The target is an archaeal DUF2240 family protein.

Target sequence: MPYYTNDLRRLLSYLYKVCKGKSNLMPYDCVKNFLLSPLGYGMSKEDFEEVLREASERGLITEVEIKERRFIKLLFDISSYEVKEKPELRKYTDIGYEIERIIQRVTNEDINKIRKKISKIAVDLGLYYPVAAYVLAKHYGIDVSEFEHELWNMLSKT

Starting binder sequence: EEEEEDEEEEEEEEEMAEEELELIVNLFFPNPSYPPNELIKNFKKFVKKNPGFSASLDFELFKKVLDFLPEAAKKILEQ

Predicted structure:
């Protein structure tokens, strides 16, 4: 599963606001156009379809047709996931990559050496790779607290 | 007048934190039989020093655990 469930909830709550949703319904075409648009999320058609499939499989949405128009119905408490700004929708493996880049910028070490150190920590401690990357960054005294919520979402998903 | 009963109840509440500790350890260590026993031991000490740990893991508690991991793993990182 490439997306975190709480990222999907925040995305859907944002789309509900952008698409002027009412009664937990938002127009399918508005959602599709915003997710595909470069001014929105710039998704490929494949990623757009995957987001909707994953959200549906996790019980977050269902599709409804009313008077021959397609709508997306939200099946969770929208108000608990409201965001002020356009939320990022990150894939499961991107956290480790982002932390690698930060470590490289701060230390000027070769990226392959950084990856070997992260992998050793992951194997020796039995950690997920993004968590091991976080541990290495903290060992170097680098502030990676911005990833705490992303790691929480990764580790707490079903 | 027996104050001892109240003290025993407090001690029982502190010992219930071990189930909470196992939930948190399983969240961070996807194979619990794999992490070094020393990390788990140090993590248990951390939980006991922070008596606000609850059976349900929340984001604030999760942040404290993330800050603990580098300290608990210091011996391994220095190799």
């Amino acid at each position: 599963m490439p997306y975190y469930t709480n990222d999907l909830r925040r995305l859907l709550s944002y789309l509900y606001k952008v698409c002027k949703g009412k009664s937990n319904l938002m127009p399918y075409d508005c959602v599709k156009n915003f997710l595909l648009s470069p001014l929105g999320y710039g998704m490929s058609k494949e990623d757009f379809e995957e987001v909707l499939r994953e959200a549906s499989e996790r019980g977050l949405i269902t599709e409804v047709e009313i008077k021959e128009r397609r709508f997306i119905k939200l099946l969770f408490d929208i108000s608990s996931y409201e965001v002020k700004e356009k939320p990022e929708l990150r894939k499961y493996t991107d956290i480790g990559y982002e932390i690698e880049r930060i470590i490289q910028r701060v230390t000027n070490e070769d990226i392959n050496k950084i990856r070997k150190k992260i992998s050793k920590i992951a194997v020796d401690l039995g950690l997920y790779y993004p968590v091991a990357a976080y541990v290495l960054a903290k060992h170097y005294g680098i502030d990676v607290s911005e990833f705490e919520h992303e790691l929480w979402n990764m580790l707490s998903k079903t | 007048e027996e104050e001892e009963e109240d003290e025993e109840e407090e001690e029982e509440e502190e010992e219930m934190a071990e189930e909470e500790l196992e939930l948190i350890v399983n969240l961070f260590f996807p194979n619990p039989s794999y992490p070094p026993n020393e990390l788990i031991k140090n993590f248990k000490k951390f939980v006991k020093k922070n008596p606000g740990f609850s059976a349900s893991l929340d984001f604030e508690l999760f942040k404290k655990v993330l800050d603990f991991l580098p300290e608990a793993a210091k011996k391994i990182l220095e190799q």

All structures and outcomes here are computed predictions, not measurements, and real binding may differ.

## Trial 1

The starting binder receives p.Phe28Gln + p.Pro36Lys + p.Leu69Glu. Its Phe28 grazes target Gly126, Leu127 and Leu155, while Pro36 rests on target Leu125 and Leu69 on target Val135. The variant scores below the start and cannot be placed reliably. Polar side chains probably suit these nonpolar neighbours poorly.

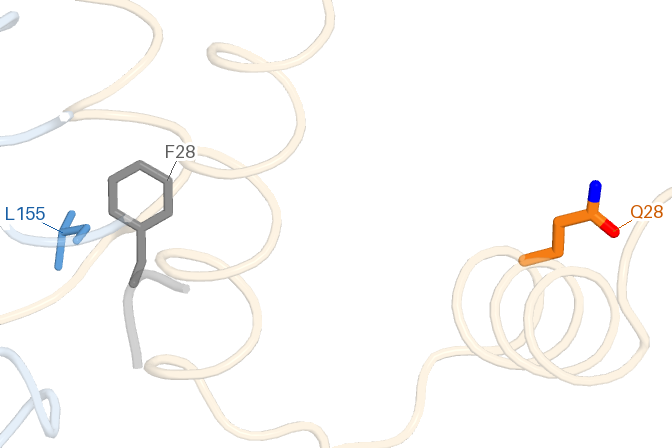
Binder p.Phe28Gln near target Leu155, overlaid on the earlier pose, with the old side chain gray, the new orange and the target blue. Here and below, any dashes link polar atoms that lie close in one sampled model; a bond that most other predictions lack is treated as absent in the text.

## Trial 2

In p.Leu39Phe + p.Phe62Ser + p.Pro70Ile, binder Leu39 (helix 2) meets target Leu125. In helix 3, Phe62 covers target Leu151, Trp152 and Leu155, and Pro70 meets target Lys138. Predicted affinity decreases from the running best. The pose is uncertain, perhaps because serine leaves the hydrophobic patch uncovered.

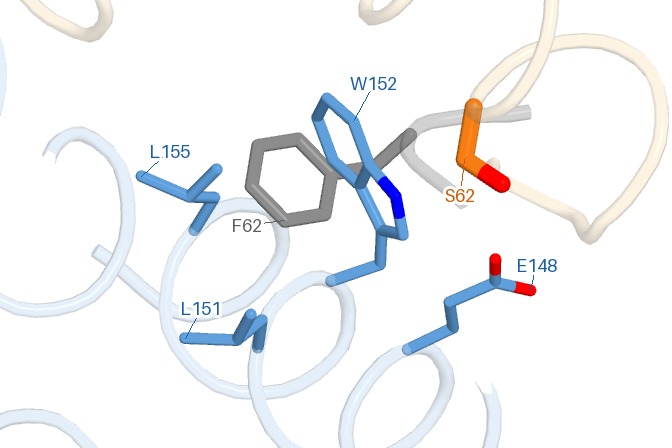
Binder p.Phe62Ser beside target Leu151, Trp152 and Leu155.

## Trial 3

The replacements p.Phe29Ile + p.Pro35Val + p.Phe62Met alter two binder loop residues, Phe29 on target Leu127 and Pro35 skimming target Leu125, plus Phe62 on the target's Trp152 patch. This combination underperforms in silico. No dependable pose emerges, suggesting that hydrophobicity alone may not substitute for the aromatic rings.

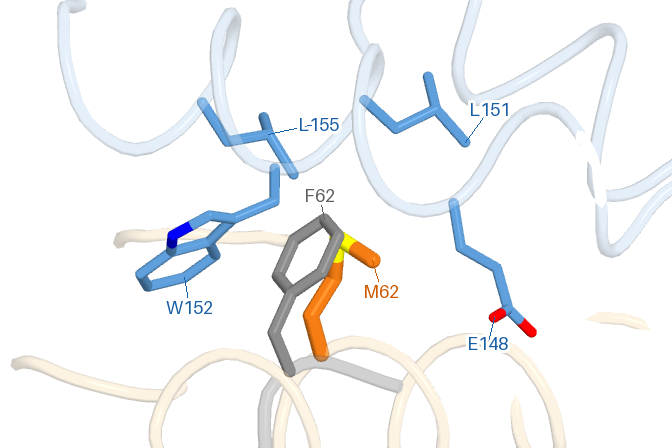
Binder p.Phe62Met with target Leu151, Trp152 and Leu155.

## Trial 4

With p.Leu39Thr + p.Phe62Ile + p.Leu69Met, the binder changes its contacts to target Leu125, the Trp152 patch and Val135, respectively. The modelled interaction gets weaker. Its geometry is unresolved, but the reshaped side chains may fit these nonpolar surfaces less closely.

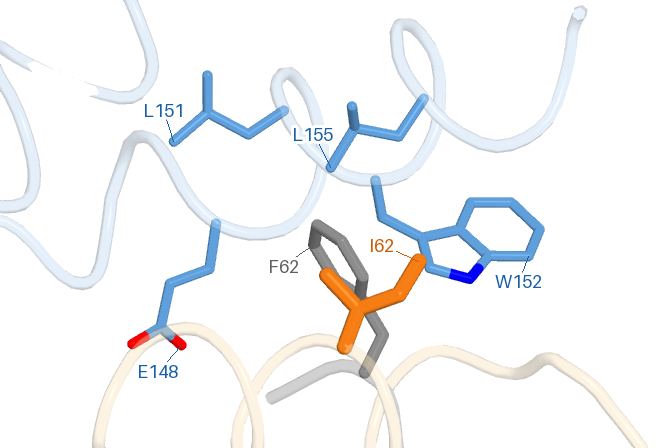
Binder p.Phe62Ile near target Leu151, Trp152 and Leu155.

## Trial 5

Next is p.Pro35Ile + p.Lys63Asp + p.Leu77Gln. Binder Pro35 brushes target Leu125; in helix 3, Lys63 lies against target Glu148, and Leu77 against target Ile121 and His139. The set is predicted to diminish binding, and placement is unreliable. Aspartate may repel the glutamate, and glutamine may sacrifice hydrophobic packing.

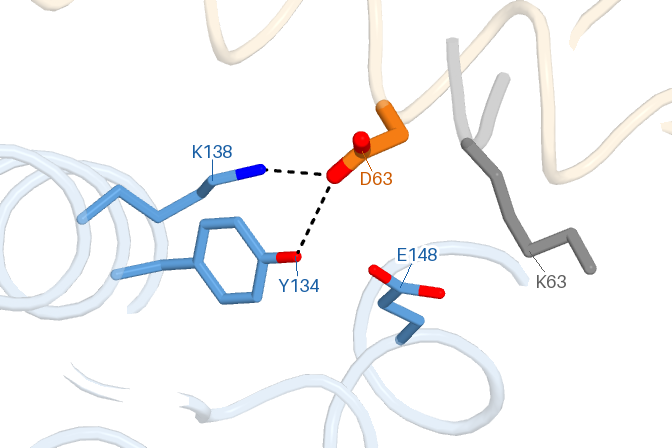
Binder p.Lys63Asp with target Tyr134, Lys138 and Glu148.

## Trial 6

Binder helix 3 takes p.Phe62Ala + p.Leu69Asp + p.Pro70Asp, where it meets the target's Trp152 patch, Val135 and Lys138, respectively. The result scores below the running best, with no trustworthy pose. Losing a ring and putting charge against valine are plausible costs.

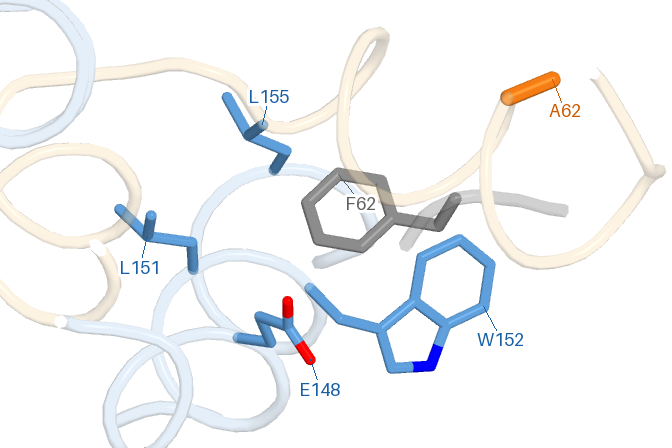
Binder p.Phe62Ala overlaid on the earlier pose, near target Leu151, Trp152 and Leu155.

## Trial 7

The pair p.Pro36Lys + p.Leu69Val changes the binder residues resting on target Leu125 and Val135, respectively. Predicted affinity decreases. The complex is poorly defined; the shorter valine might fail to reach its partner, though this trial cannot separate the replacements.

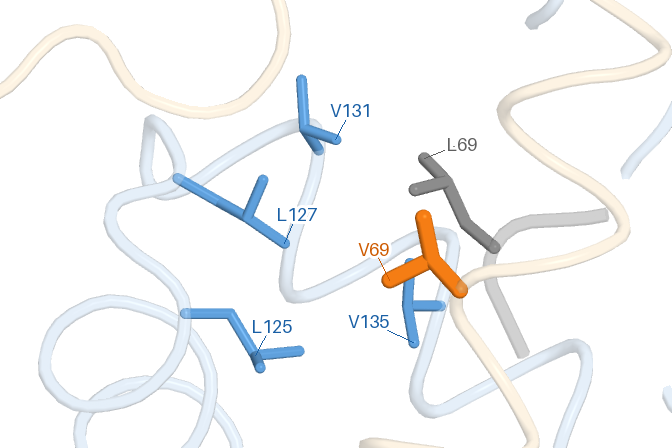
Binder p.Leu69Val among target Leu125, Leu127, Val131 and Val135.

## Trial 8

In p.Leu66Trp + p.Leu69Ile + p.Leu77Ser, three binder leucines change: Leu66 against target Tyr134 and Glu148, Leu69 against target Val135, and Leu77 against target Ile121 and His139. The variant underperforms in silico and lacks a reliable placement. Crowding by tryptophan, altered branching or lost nonpolar surface could each contribute.

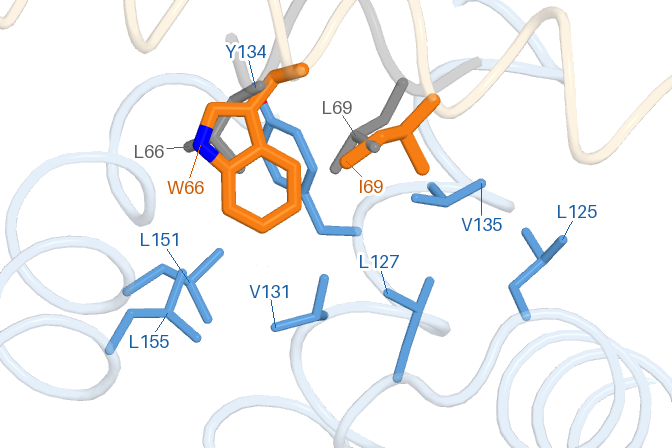
Binder p.Leu66Trp + p.Leu69Ile near target Val131, Tyr134, Val135 and Leu151.

## Trial 9

Alone, p.Pro36Lys replaces the binder loop proline that rests on target Leu125. It is predicted to boost binding and becomes the running best. Lys36 makes no lasting target contact, but binder Phe28 gains target Trp152, and Phe29 gains target Val131 and Leu155. Binder Leu27 and Leu57 lose contacts with target Leu155 and Trp152, respectively. Removing proline may let the loop resettle. The comparison also implicates p.Leu69Val in trial 7.

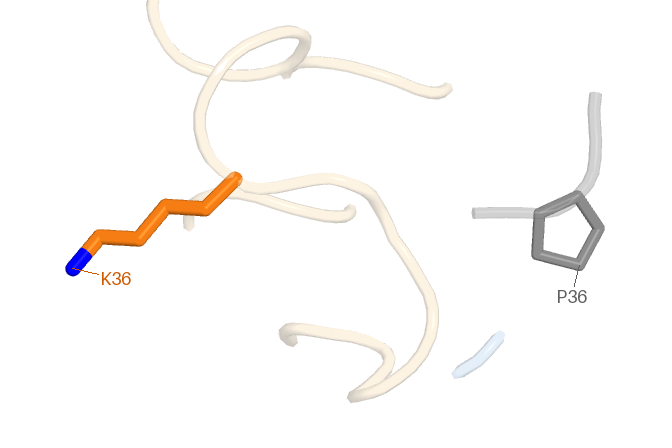
Binder p.Pro36Lys, with the old binder overlaid on the new pose and no target residue close enough to draw.

## Trial 10

The Lys36 design receives p.Phe28Gln + p.Lys74Arg + p.Leu77Ala. Binder Phe28 meets target Trp152, Lys74 grazes target His139, and Leu77 nestles among target Lys117, Ile121, Leu136 and His139. The modelled interaction gets much weaker. Its pose is uncertain, possibly because two hydrophobic contacts are stripped at once.

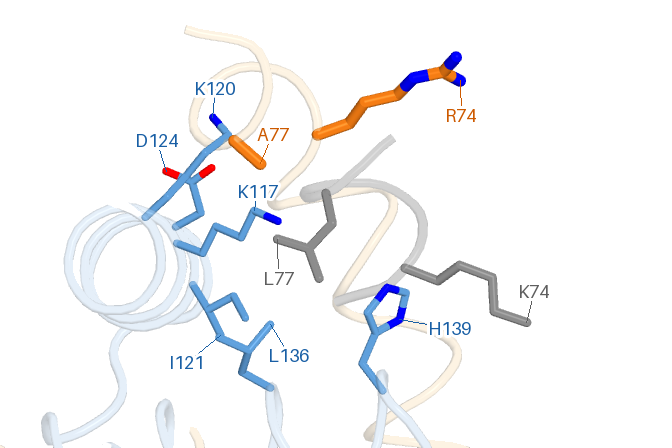
Binder p.Lys74Arg + p.Leu77Ala overlaid on the earlier pose, near target Lys117, Ile121, Leu136 and His139.

## Trial 11

This trial combines p.Pro35Leu + p.Pro70Glu + p.Ile76Val. Binder Pro35 has no stable target partner, Pro70 meets target Lys138, and Ile76 meets target Lys120, Asp124 and Leu125. Predicted affinity increases, and all three are carried forward.

Binder Leu35 reaches target Leu125 and Gly126, and Val76 adds target Ile121. Binder Glu70 lies against target Lys138 and His139, hydrogen bonding to the latter's backbone. Binder Phe29 and Leu39 join target Leu125 as Phe29 leaves target Val131 and Leu155, and binder Phe28 shifts from target Trp152 to Leu155. Fuller burial of Leu125 and the hydrogen bond may both help.

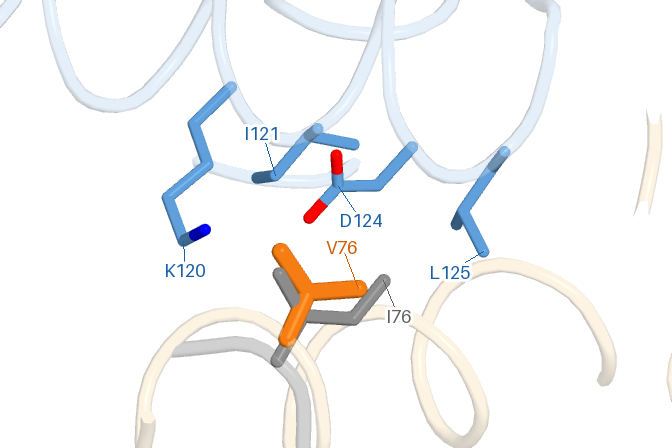
Binder p.Ile76Val with target Lys120, Ile121, Asp124 and Leu125.

## Trial 12

Before p.Leu57Phe + p.Phe59Met + p.Leu77Asp, binder Leu57 touches target Trp152, Phe59 spans target Glu148, His149 and Trp152, and Leu77 occupies the target's Ile121 site. The variant scores below the running best. Binder Phe57 and Met59 keep those partners, but Asp77 only grazes target Lys120, and binder Glu70 and Val76 lose contacts. Charge at a nonpolar site probably outweighs a new salt bridge from binder Lys63 to target Glu148.

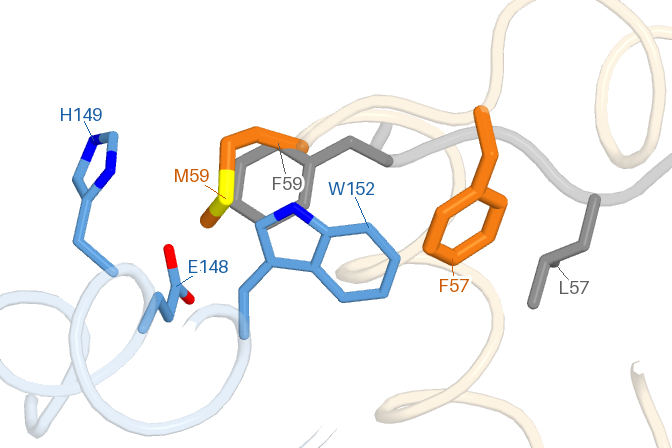
Binder p.Leu57Phe + p.Phe59Met beside target Glu148, His149 and Trp152.

## Trial 13

The set p.Phe29Met + p.Phe59Lys + p.Ala72Lys alters binder Phe29 on target Leu125 and Leu127, Phe59 on target Glu148, His149 and Trp152, and Ala72 on target Leu125. It is predicted to diminish binding. Binder Lys72 keeps its partner, but Met29 meets only target Gly126 and Lys59 scarcely reaches target Glu148. Binder Leu35 and Leu39 also lose contacts. Reduced hydrophobic packing is the likely cost.

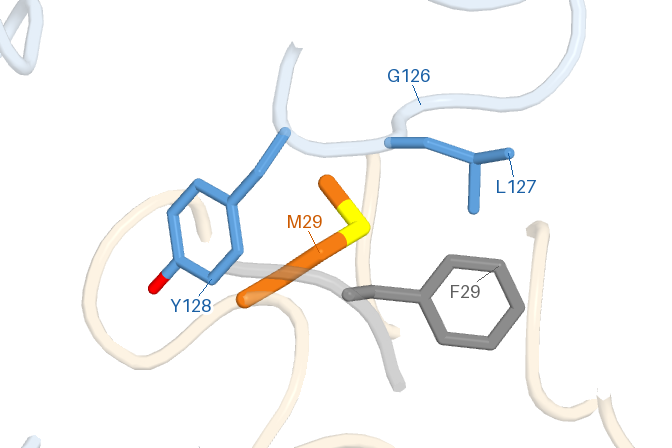
Binder p.Phe29Met near target Gly126, Leu127 and Tyr128, with the old binder overlaid on the new pose.

## Trial 14

In p.Asp58Asn + p.Phe62Ser, binder loop residue Asp58 skims target Trp152, while Phe62 sits among target Glu148, Leu151, Trp152 and Leu155. Predicted affinity decreases sharply. The binder has no dependable position, consistent with the ring serving as an anchor.

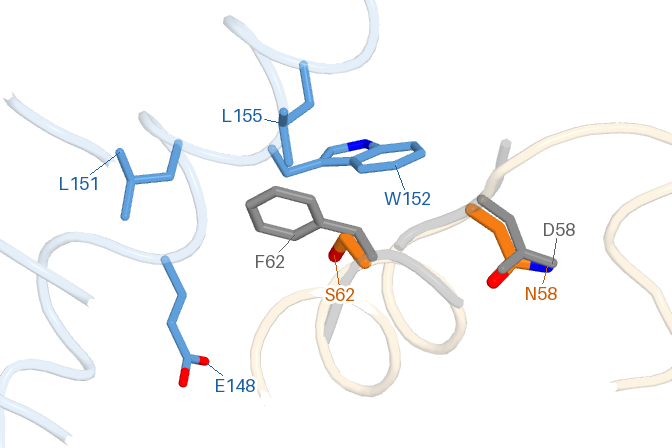
Binder p.Asp58Asn + p.Phe62Ser with target Glu148, Leu151, Trp152 and Leu155.

## Trial 15

The pair p.Phe62Arg + p.Ala72Phe replaces that same ring and the binder alanine against target Leu125. It scores far below the running best, and its pose is unresolved. Arginine may suit the hydrophobic patch poorly, and phenylalanine may crowd Leu125.

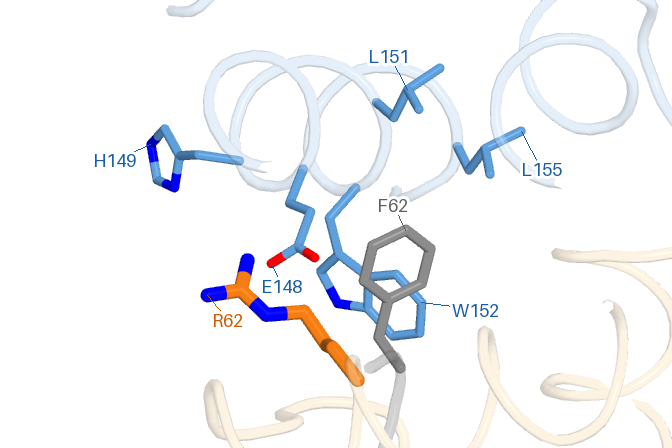
Binder p.Phe62Arg near target Glu148, Leu151, Trp152 and Leu155.

## Trial 16

With p.Leu39Phe + p.Leu57Phe, rings replace the binder leucines on target Leu125 and Trp152, respectively. The variant outperforms in silico and becomes the running best. Binder Phe39 keeps its partner, while Phe57 only brushes its own. Binder Leu35 loses target Gly126, and Leu77 loses target Leu136. These contacts do not explain the gain.

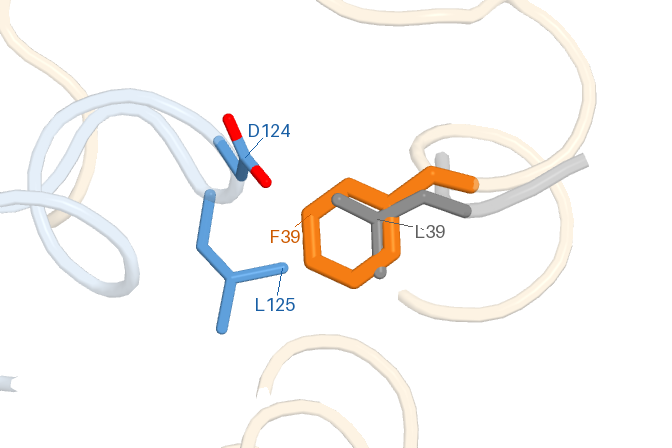
Binder p.Leu39Phe beside target Asp124 and Leu125.

## Trial 17

The replacements p.Pro51Ala + p.Phe53Pro + p.Lys63Met involve two binder loop residues without persistent target contacts, and Lys63 against target Glu148. The modelled interaction gets stronger, so all three are kept. Binder Met63 still meets Glu148, and neither loop residue gains a partner. The contacts offer no explanation, although loop shape could matter.

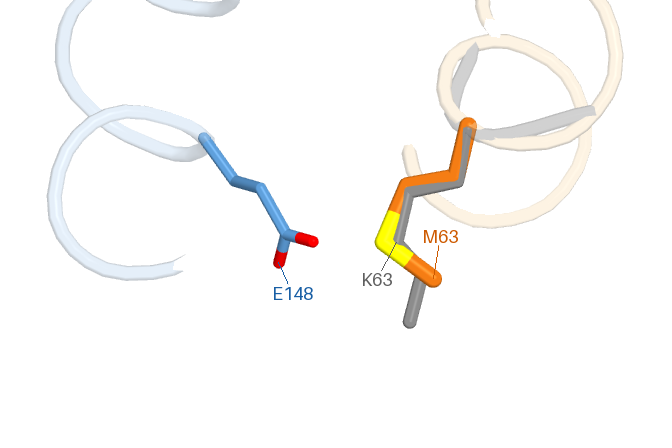
Binder p.Lys63Met next to target Glu148.

## Trial 18

In p.Phe28Val + p.Val76Tyr, binder Phe28 rests on target Leu155, and Val76 on target Lys120, Ile121, Asp124 and Leu125. The variant scores about level with the running best and is not kept. Binder Val28 merely grazes target Tyr128, and Tyr76 retains target Asp124 and Leu125. Binder Pro30 gains target Gly126 and Leu127, Leu77 trades target Lys117 for Leu136, and Lys74 loses target His139. Gains and losses may cancel.

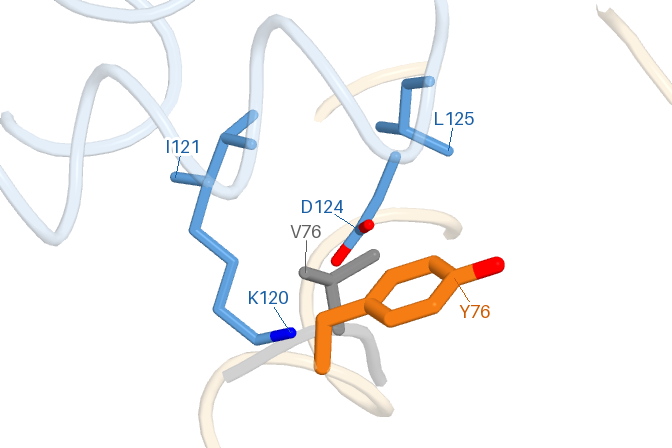
Binder p.Val76Tyr with target Lys120, Ile121, Asp124 and Leu125.

## Overall result

The best design comes from trial 17 and scores far above the start, with a confidently predicted interface. It carries p.Pro35Leu + p.Pro36Lys + p.Leu39Phe + p.Pro51Ala + p.Phe53Pro + p.Leu57Phe + p.Lys63Met + p.Pro70Glu + p.Ile76Val.

Final binder sequence: EEEEEDEEEEEEEEEMAEEELELIVNLFFPNPSYLKNEFIKNFKKFVKKNAGPSASFDFELFMKVLDFLEEAAKKVLEQ

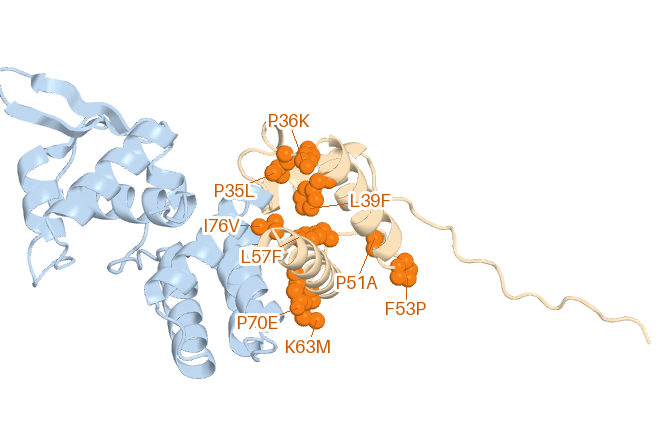
The final complex, with the target pale blue, the binder pale orange and side chains differing from the start as orange spheres.

## What the target wants

The predictions favor a hydrophobic face on binder helix 3: aromatic Phe59 and Phe62 around target Trp152, Leu69 near target Leu127, and Val76 and Leu77 against target Ile121. Nonpolar binder residues 29, 35, 39 and 72 surround target Leu125. Acidic side chains complement this packing, with binder Asp67 forming a salt bridge to target Lys138 and Glu70 a hydrogen bond to the backbone of target His139. Lysine in place of binder Pro36 is the only gain traced to a single replacement.

The predictions disfavor replacing binder Phe62, changing Leu69 even conservatively, or making Leu77 small or polar. Every such variant underperforms in silico, although each also carries other replacements.